The target is the bacterial toxin RelE1: MRINWSPEARSDLREMVIYLSDKNPYAAEALYERIETAATELTDNPYIGRPGRVPGTRELVITNTSYILPYQISQDRIEILRIYHGARKWPEQFD

The starting binder is a 118-residue nanobody: EVQLVESGGRLVRTGGSLRLSCAASGSISMFSLMGWFRQAPGKEREVVALIFLWLGIPWHADFVKGRFTISRDNAKNTVYLQMNSLKPEDTAVYYCAAIYVLTNIHYWGQGTQVTVSS

Backbone model:
Amino acid sequence: MRINWSPEARSDLREMVIYLSDKNPYAAEALYERIETAATELTDNPYIGRPGRVPGTRELVITNTSYILPYQISQDRIEILRIYHGARKWPEQFD
Amino acid sequence: EVQLVESGGRLVRTGGSLRLSCAASGSISMFSLMGWFRQAPGKEREVVALIFLWLGIPWHADFVKGRFTISRDNAKNTVYLQMNSLKPEDTAVYYCAAIYVLTNIHYWGQGTQVTVSS
Repeated sequence: MRINWSPEARSDLREMVIYLSDKNPYAAEALYERIETAATELTDNPYIGRPGRVPGTRELVITNTSYILPYQISQDRIEILRIYHGARKWPEQFD
Repeated sequence: EVQLVESGGRLVRTGGSLRLSCAASGSISMFSLMGWFRQAPGKEREVVALIFLWLGIPWHADFVKGRFTISRDNAKNTVYLQMNSLKPEDTAVYYCAAIYVLTNIHYWGQGTQVTVSS
């Protein structure tokens, strides 16, 4: 099973790294590595995330952080839709 | 295994410019952090500039902002440090590094000497 990062998720990731690296580049890299590792786990265990708030999605909570990755499962891939900080308002659908 | 080879260090005059190169070989993760550190005699090694390899996002220490620029060649595993407006305080051995933070793994080059004369 393959993993794909949507354009929106890639943009979220860039914004997160830019923001955090200004204060501490090592902390930004550590969070980046944690997110990558957690997302890669989905290729072996696609259903470990909880059912998502948006119908047809699931949510992966990144352990020991406030970050959540909404994602979708298709027959041949995992699509990471966004990277959200936990308290953010969620859309009714992902585009 | 990761191997890093620096080049480009030499003697330059105050106000001069210099470009360092770091060629990387071996198993480098695209999620690795790479960059440049320096160590002057009698001082601790200090971070100069870093680049997030997968995203291409640069970071520069405050003491070099506006003077030094880190970049990479997308076609090669090569990272560069463009150093402008050099000062005697920039005299040091410059080391290339590749870092995976969560496992605390650091790969170092052998260093290249930069000397800035008055």

The site is a helical stretch of RelE1 where Val17, Ile18, Pro25, Tyr26, Ala28, Ala30 and Tyr32 offer nonpolar surface alongside the acidic Glu29 and Glu33. The nanobody's CDR2 covers the area around Val17 and Pro25, CDR3 reaches from Tyr26 to Glu33, and CDR1 sits by Glu29 and Tyr32. Residues are numbered sequentially along each chain, not by an antibody scheme.

Every structure here is computed, and every verdict on binding comes from a prediction of the interface, not a measurement. Each design adds one mutation to the template, meaning the best design so far.

Should G56D be considered a downgrade from the starting design? No, it is a predicted upgrade, and it becomes the template. Neither glycine nor aspartate at this CDR2 position keeps steady contact with RelE1, so the contacts do not explain the gain.

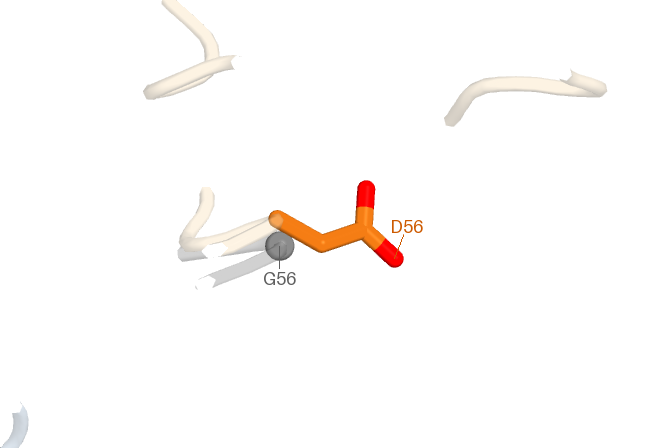
G56D, with the old residue in gray and the new in orange; target residues, blue in other close-ups, are too distant to be drawn. Throughout, dashed lines are the polar contacts of just the one model drawn; only those that persist from model to model count as bonds in the text.

Is W59H worth synthesizing if the goal is tighter binding? No, it is predicted to bind worse. In CDR2, Trp59 rests against the target's Ser21 and Pro25 and hydrogen-bonds to the Ser21 backbone. Histidine keeps the bond and the Pro25 contact but loses the packing on Ser21. The smaller ring probably covers too little, even though the binder's Trp54 gains a hydrogen bond to the target's Glu29.

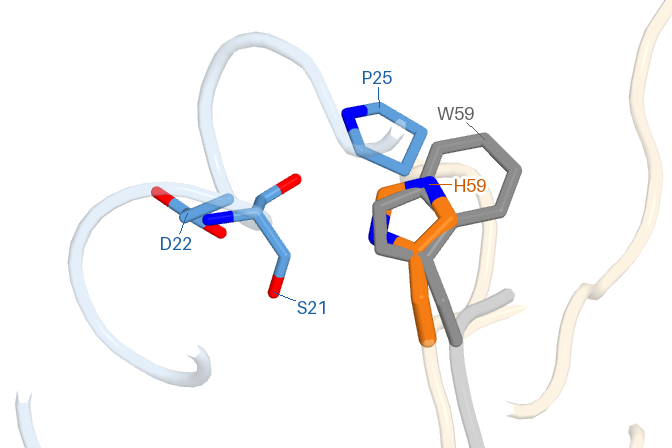
W59H beside the target's Ser21, Asp22 and Pro25.

What happens to binding with W59M? It is predicted to fall sharply, and the nanobody can no longer be placed reliably. Methionine has neither a flat ring nor an NH to offer the target's Ser21 backbone, which may be why it fares worse than histidine.

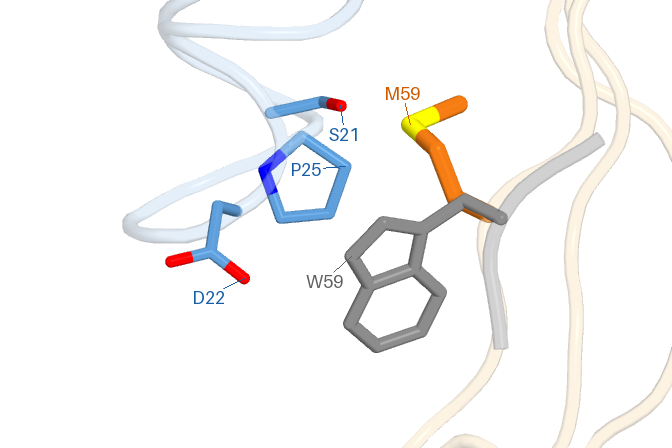
W59M laid onto the template's pose, with the target's Ser21, Asp22 and Pro25.

Is F31V a step down from the template? No, it is a predicted step up, and it is carried forward. Phe31 in CDR1 touches the target's Tyr32 and Glu36 in the starting model, but it has no steady contact in the current template, and neither does valine. The binder's Leu55 loses contact with the target's Leu13, which leaves the gain unexplained.

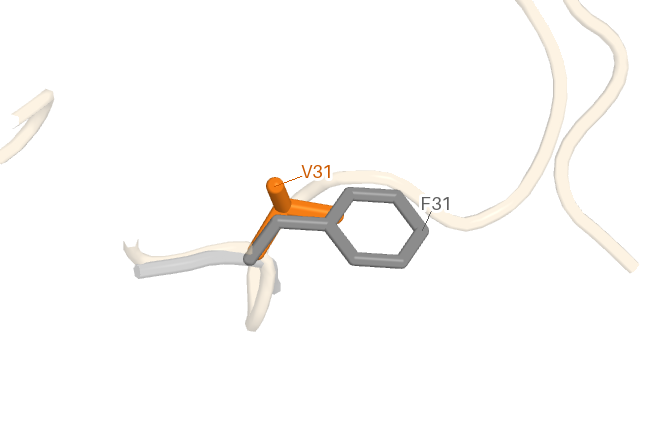
F31V, with no target residue near enough to draw.

Would L102D be worth making for tighter binding? No, its predicted binding is far worse, with no dependable pose. Leu102 in CDR3 lies against the target's Ala30 and Glu33. Aspartate would replace that nonpolar cover with a negative charge beside a glutamate, a likely source of repulsion.

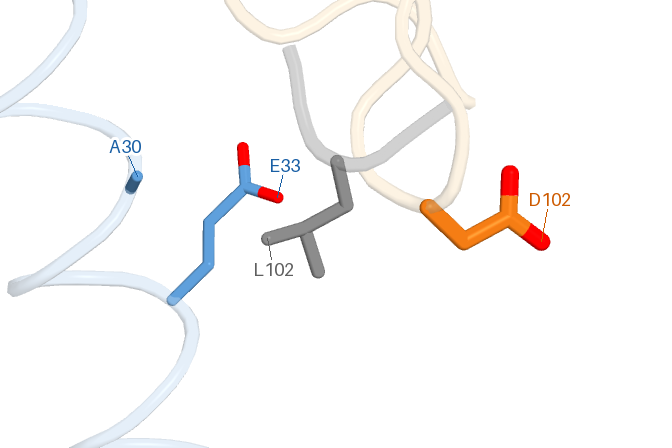
L102D laid onto the template's pose, with the target's Ala30 and Glu33.

How does binding respond to L33W? It is expected to drop steeply. The binder's Leu33, in CDR1, sits against the target's Glu29, and with tryptophan there the complex has no convincing arrangement. The double ring is probably too bulky for the space.

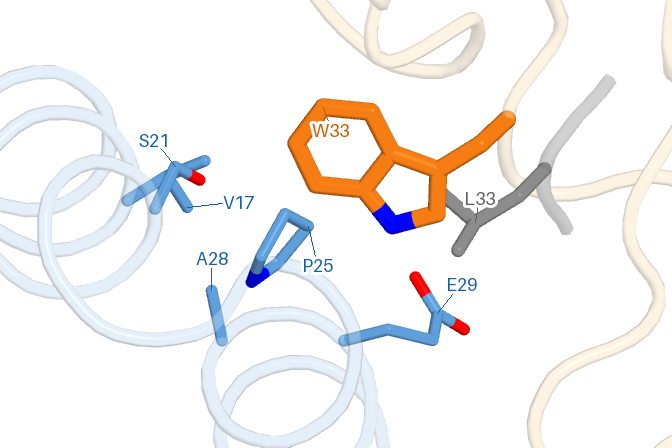
L33W with the target's Val17, Ser21, Pro25, Ala28 and Glu29.

Does S32T count as a downgrade? Yes, the prediction is for weaker binding. Ser32 in CDR1 touches the target's Glu29 and hydrogen-bonds to Glu33, whereas threonine bonds to Glu29 and leans on Tyr32. The binder's Leu102 gains a backbone hydrogen bond to Glu33, but its His106 lets go of the target's Tyr26. The extra methyl group seems to shift the fit unfavorably, though no single contact clearly explains the loss.

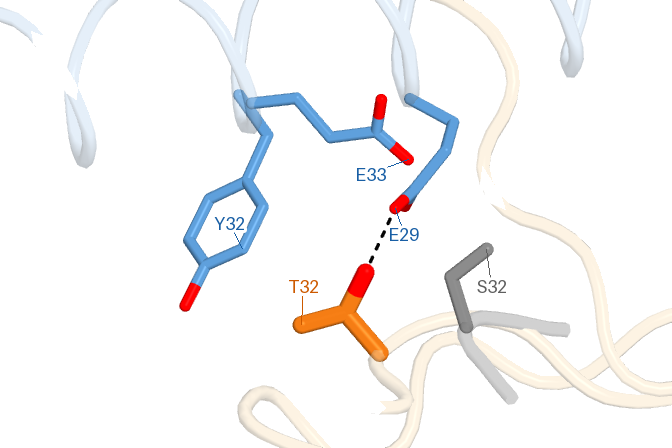
S32T near the target's Glu29, Tyr32 and Glu33.

Is L102R worth synthesizing for a tighter grip? Probably not, as predicted binding is about the same, and Leu102 stays. Arginine trades leucine's packing on the target's Ala30 and Glu33 for a salt bridge to Glu33, while the binder's Val101 loses touch with the target's Tyr26. These changes may cancel out, but a positive charge appears much easier to accommodate here than a negative one.

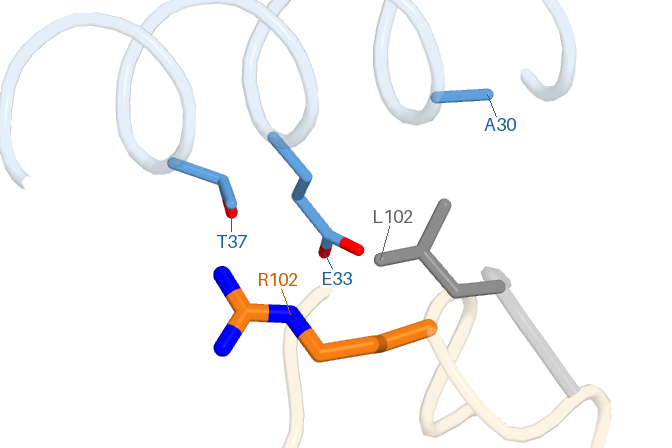
L102R beside the target's Ala30, Glu33 and Thr37.

What does V101T do to binding? It brings a large predicted loss and leaves the pose uncertain. Val101 in CDR3 nestles among the target's Tyr26, Glu29 and Ala30. Threonine has nearly the same shape but swaps a methyl for a hydroxyl, so the likely cost is burying a polar group without a good partner.

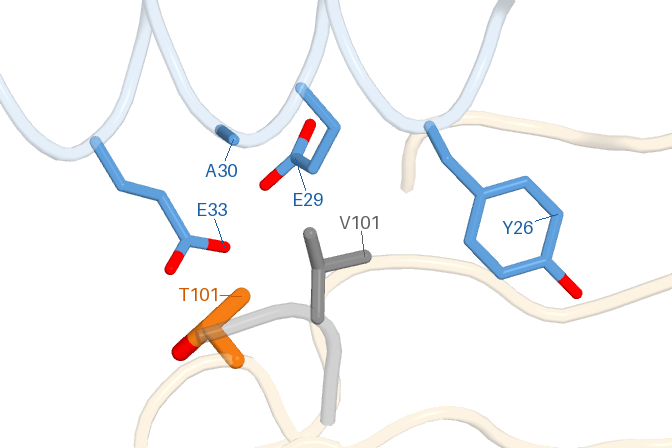
V101T laid onto the template's pose, with the target's Tyr26, Glu29, Ala30 and Glu33.

Should we call H106E a downgrade? No, it is computed to be a lateral move, and the template stands. His106 in CDR3 packs against the target's Tyr26 and hydrogen-bonds to it, while glutamate makes no lasting contact. The binder's Ser32 and Leu55 also change partners. The histidine's contacts appear dispensable.

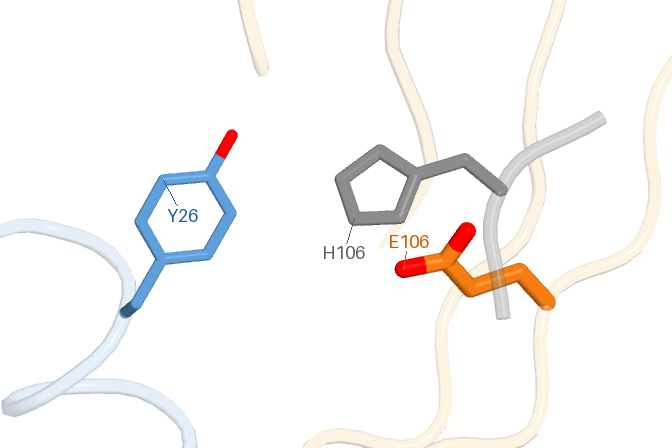
H106E with the target's Tyr26.

If tighter binding is the aim, is W54I worth making? Probably not, since modelled binding looks unchanged, and it is not kept. In this template, Trp54 of CDR2 holds steady contact only with the target's Tyr32. Isoleucine does the same, suggesting that the large ring adds little.

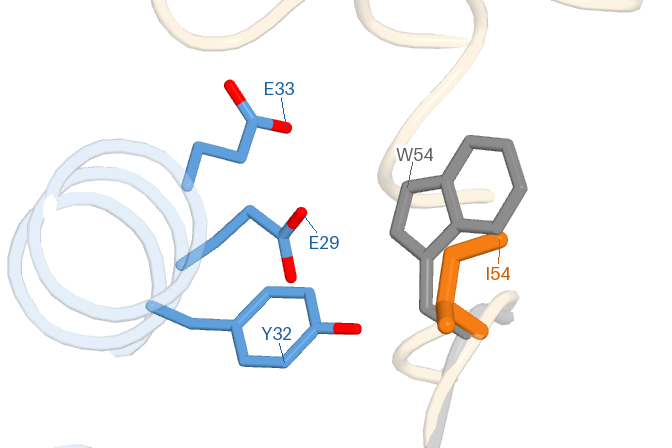
W54I near the target's Glu29, Tyr32 and Glu33.

Where does binding go with I99W? It is predicted to go far down, with no trustworthy placement of the nanobody. Ile99 in CDR3 meets the target's Tyr26, and a much larger side chain probably crowds that ring.

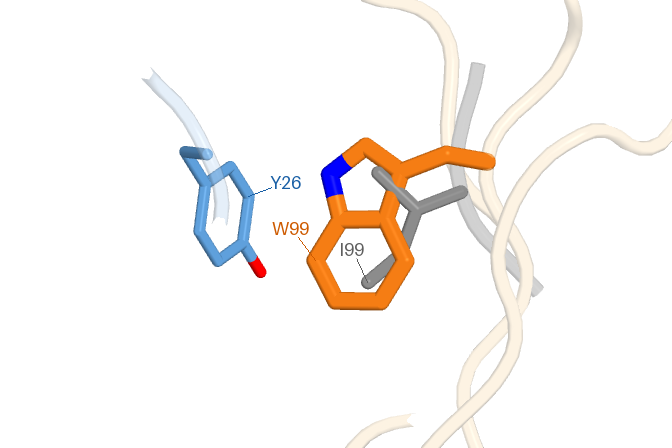
I99W laid onto the template's pose, with the target's Tyr26.

Is W59I a downgrade from the template? Yes, a large predicted one, and no reliable pose emerges. Isoleucine is nonpolar, but it cannot reproduce tryptophan's broad face against the target's Ser21 and Pro25 or its bond to the Ser21 backbone. As with methionine, hydrophobicity alone seems insufficient.

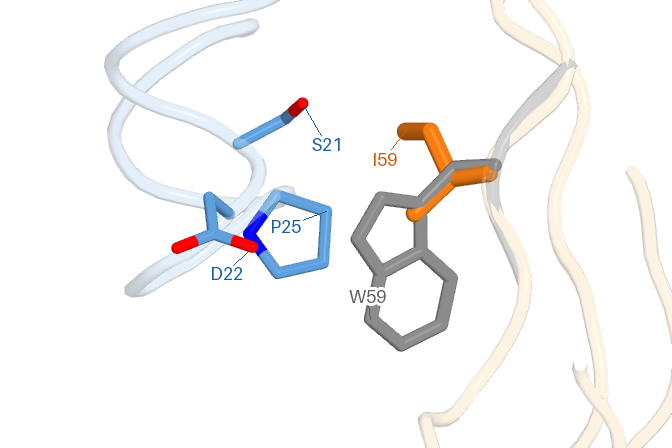
W59I laid onto the template's pose, with the target's Ser21, Asp22 and Pro25.

Does V101I merit synthesis as a tighter binder? Probably not, because computed binding is about level, so Val101 remains. Isoleucine keeps valine's contacts with the target's Tyr26, Glu29 and Ala30 and adds Glu33. The binder's Leu33 also reaches Tyr26, while its Leu102 loses Ala30. This position seems to tolerate an extra carbon far better than a hydroxyl.

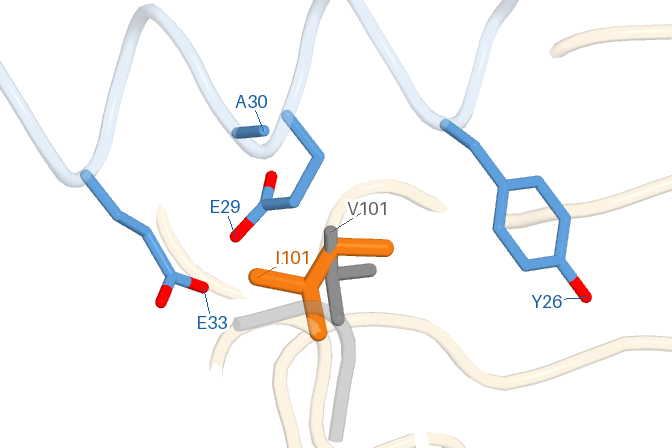
V101I among the target's Tyr26, Glu29, Ala30 and Glu33.

What happens to binding in the L33D design? It is predicted to fall a long way, and the model finds no secure pose. Where leucine lies against the target's Glu29, aspartate would set one acid beside another. Lost packing and charge repulsion probably both contribute.

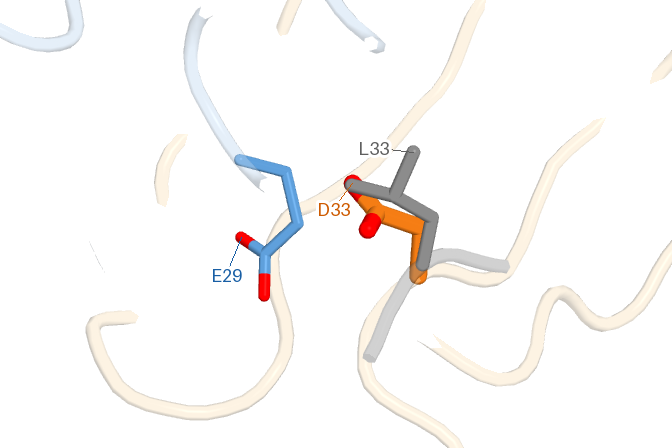
L33D laid onto the template's pose, with the target's Glu29.

Should W54R be considered a downgrade? No, it is a predicted upgrade and becomes the new template. Arginine keeps tryptophan's contact with the target's Tyr32, adds packing against Glu33, and forms salt bridges with both Glu29 and Glu33. Since isoleucine keeps only the Tyr32 contact and gains nothing, the charge pairing is the likely benefit.

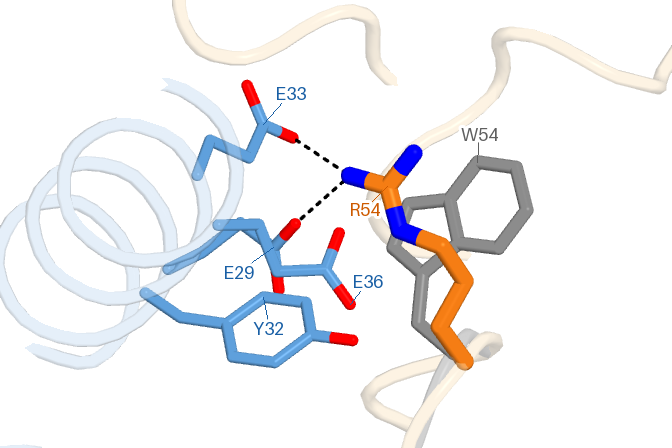
W54R with the target's Glu29, Tyr32, Glu33 and Glu36.

Is F52M worth synthesizing to improve affinity? No, it is expected to bind worse. Phe52 in CDR2 spans the target's Val17, Ser21, Pro25, Ala28 and Glu29, and methionine misses Ser21 and Pro25. Other binder residues pick up some contacts, but Arg54 loses its salt bridge to the target's Glu29 and Trp59 its packing on Ser21. A flexible chain probably fills this space less well than a ring.

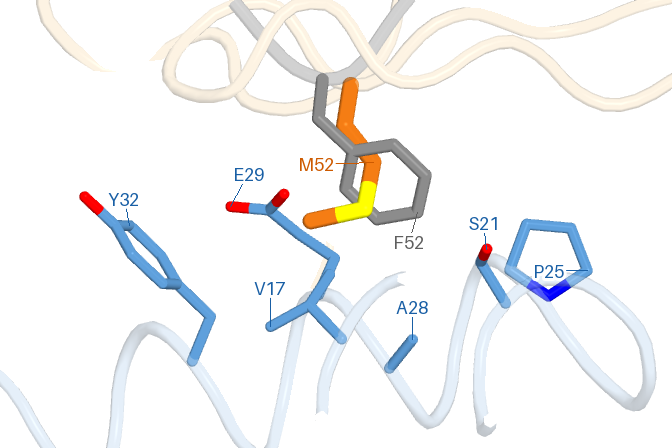
F52M among the target's Val17, Ser21, Pro25, Ala28, Glu29 and Tyr32.

How does binding change with L55D? The prediction is a steep decline. Leu55 in CDR2 presses against the target's Val17 and Tyr32, and its backbone hydrogen-bonds to Arg14. Aspartate only grazes Arg14 and Tyr32, and the binder's Ser32 loses its bond to the target's Glu33. A nearby arginine apparently cannot make up for putting a charge on a nonpolar patch.

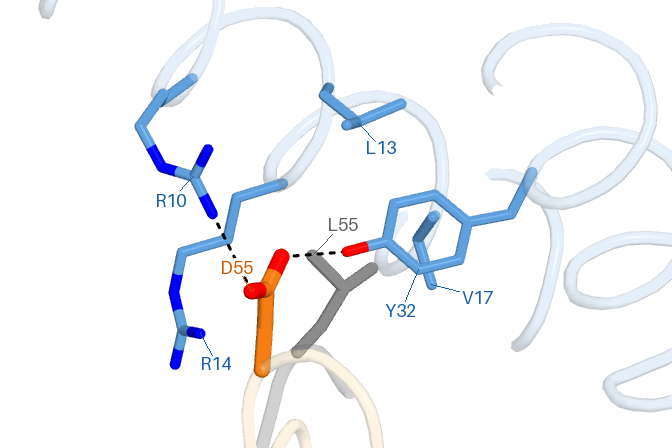
L55D near the target's Arg10, Leu13, Arg14, Val17 and Tyr32.

Does F52P amount to a downgrade? Yes, it is predicted to be a severe one. Phenylalanine's broad footprint shrinks to a light brush with the target's Glu29. The binder's Leu33 and Leu50 gain contact with the target's Tyr26, but its Ser32 and Arg54 lose packing and its Leu55 loses the bond to Arg14. Proline likely leaves a gap and may also distort CDR2.

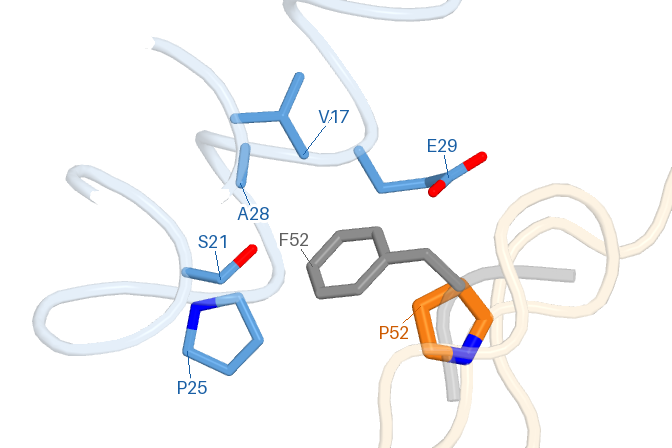
F52P with the target's Val17, Ser21, Pro25, Ala28 and Glu29.

The best design overall is F31V+W54R+G56D, which has a confidently modelled interface and is predicted to bind far better than the start: EVQLVESGGRLVRTGGSLRLSCAASGSISMVSLMGWFRQAPGKEREVVALIFLRLDIPWHADFVKGRFTISRDNAKNTVYLQMNSLKPEDTAVYYCAAIYVLTNIHYWGQGTQVTVSS

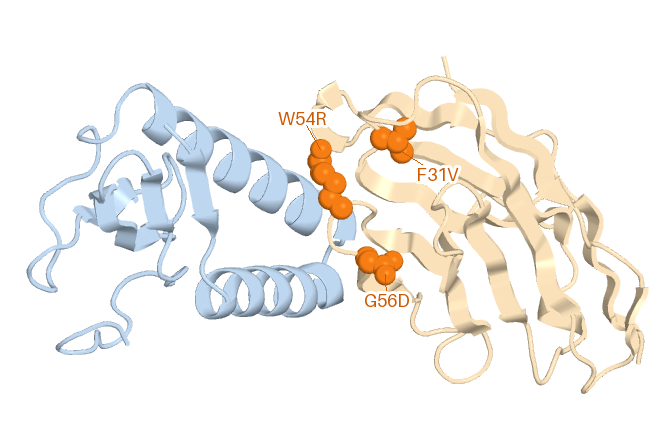
The final complex, with RelE1 in pale blue, the nanobody in pale orange and the side chains of F31V+W54R+G56D as orange spheres.

So what does RelE1 want from a binder? The predictions favor a closely fitted, mostly nonpolar core. In CDR2, that means the ring of Phe52 between the target's Val17 and Pro25, Leu55 against Val17 and Tyr32, and Trp59 offering both a broad ring and a hydrogen bond to Ser21. The binder's Leu33, Ile99 and Val101 extend the core over the target's Tyr26, Glu29 and Ala30, where modest aliphatic side chains are preferred. Its Leu50 and Ile57 also make contact, and its framework Lys65 forms a salt bridge with the target's Asp22, but these positions are untested.

Near the target's Glu29 and Glu33, the predictions favor arginine at binder position 54, tolerate it at 102, and prefer serine to threonine at 32. They also favor the binder's Val31 and Asp56, for reasons the contacts do not reveal. They argue against aspartate at binder positions 33, 55 and 102, tryptophan's bulk at 33 and 99, a hydroxyl at 101, and shrinking or removing the aromatic rings at 52 and 59.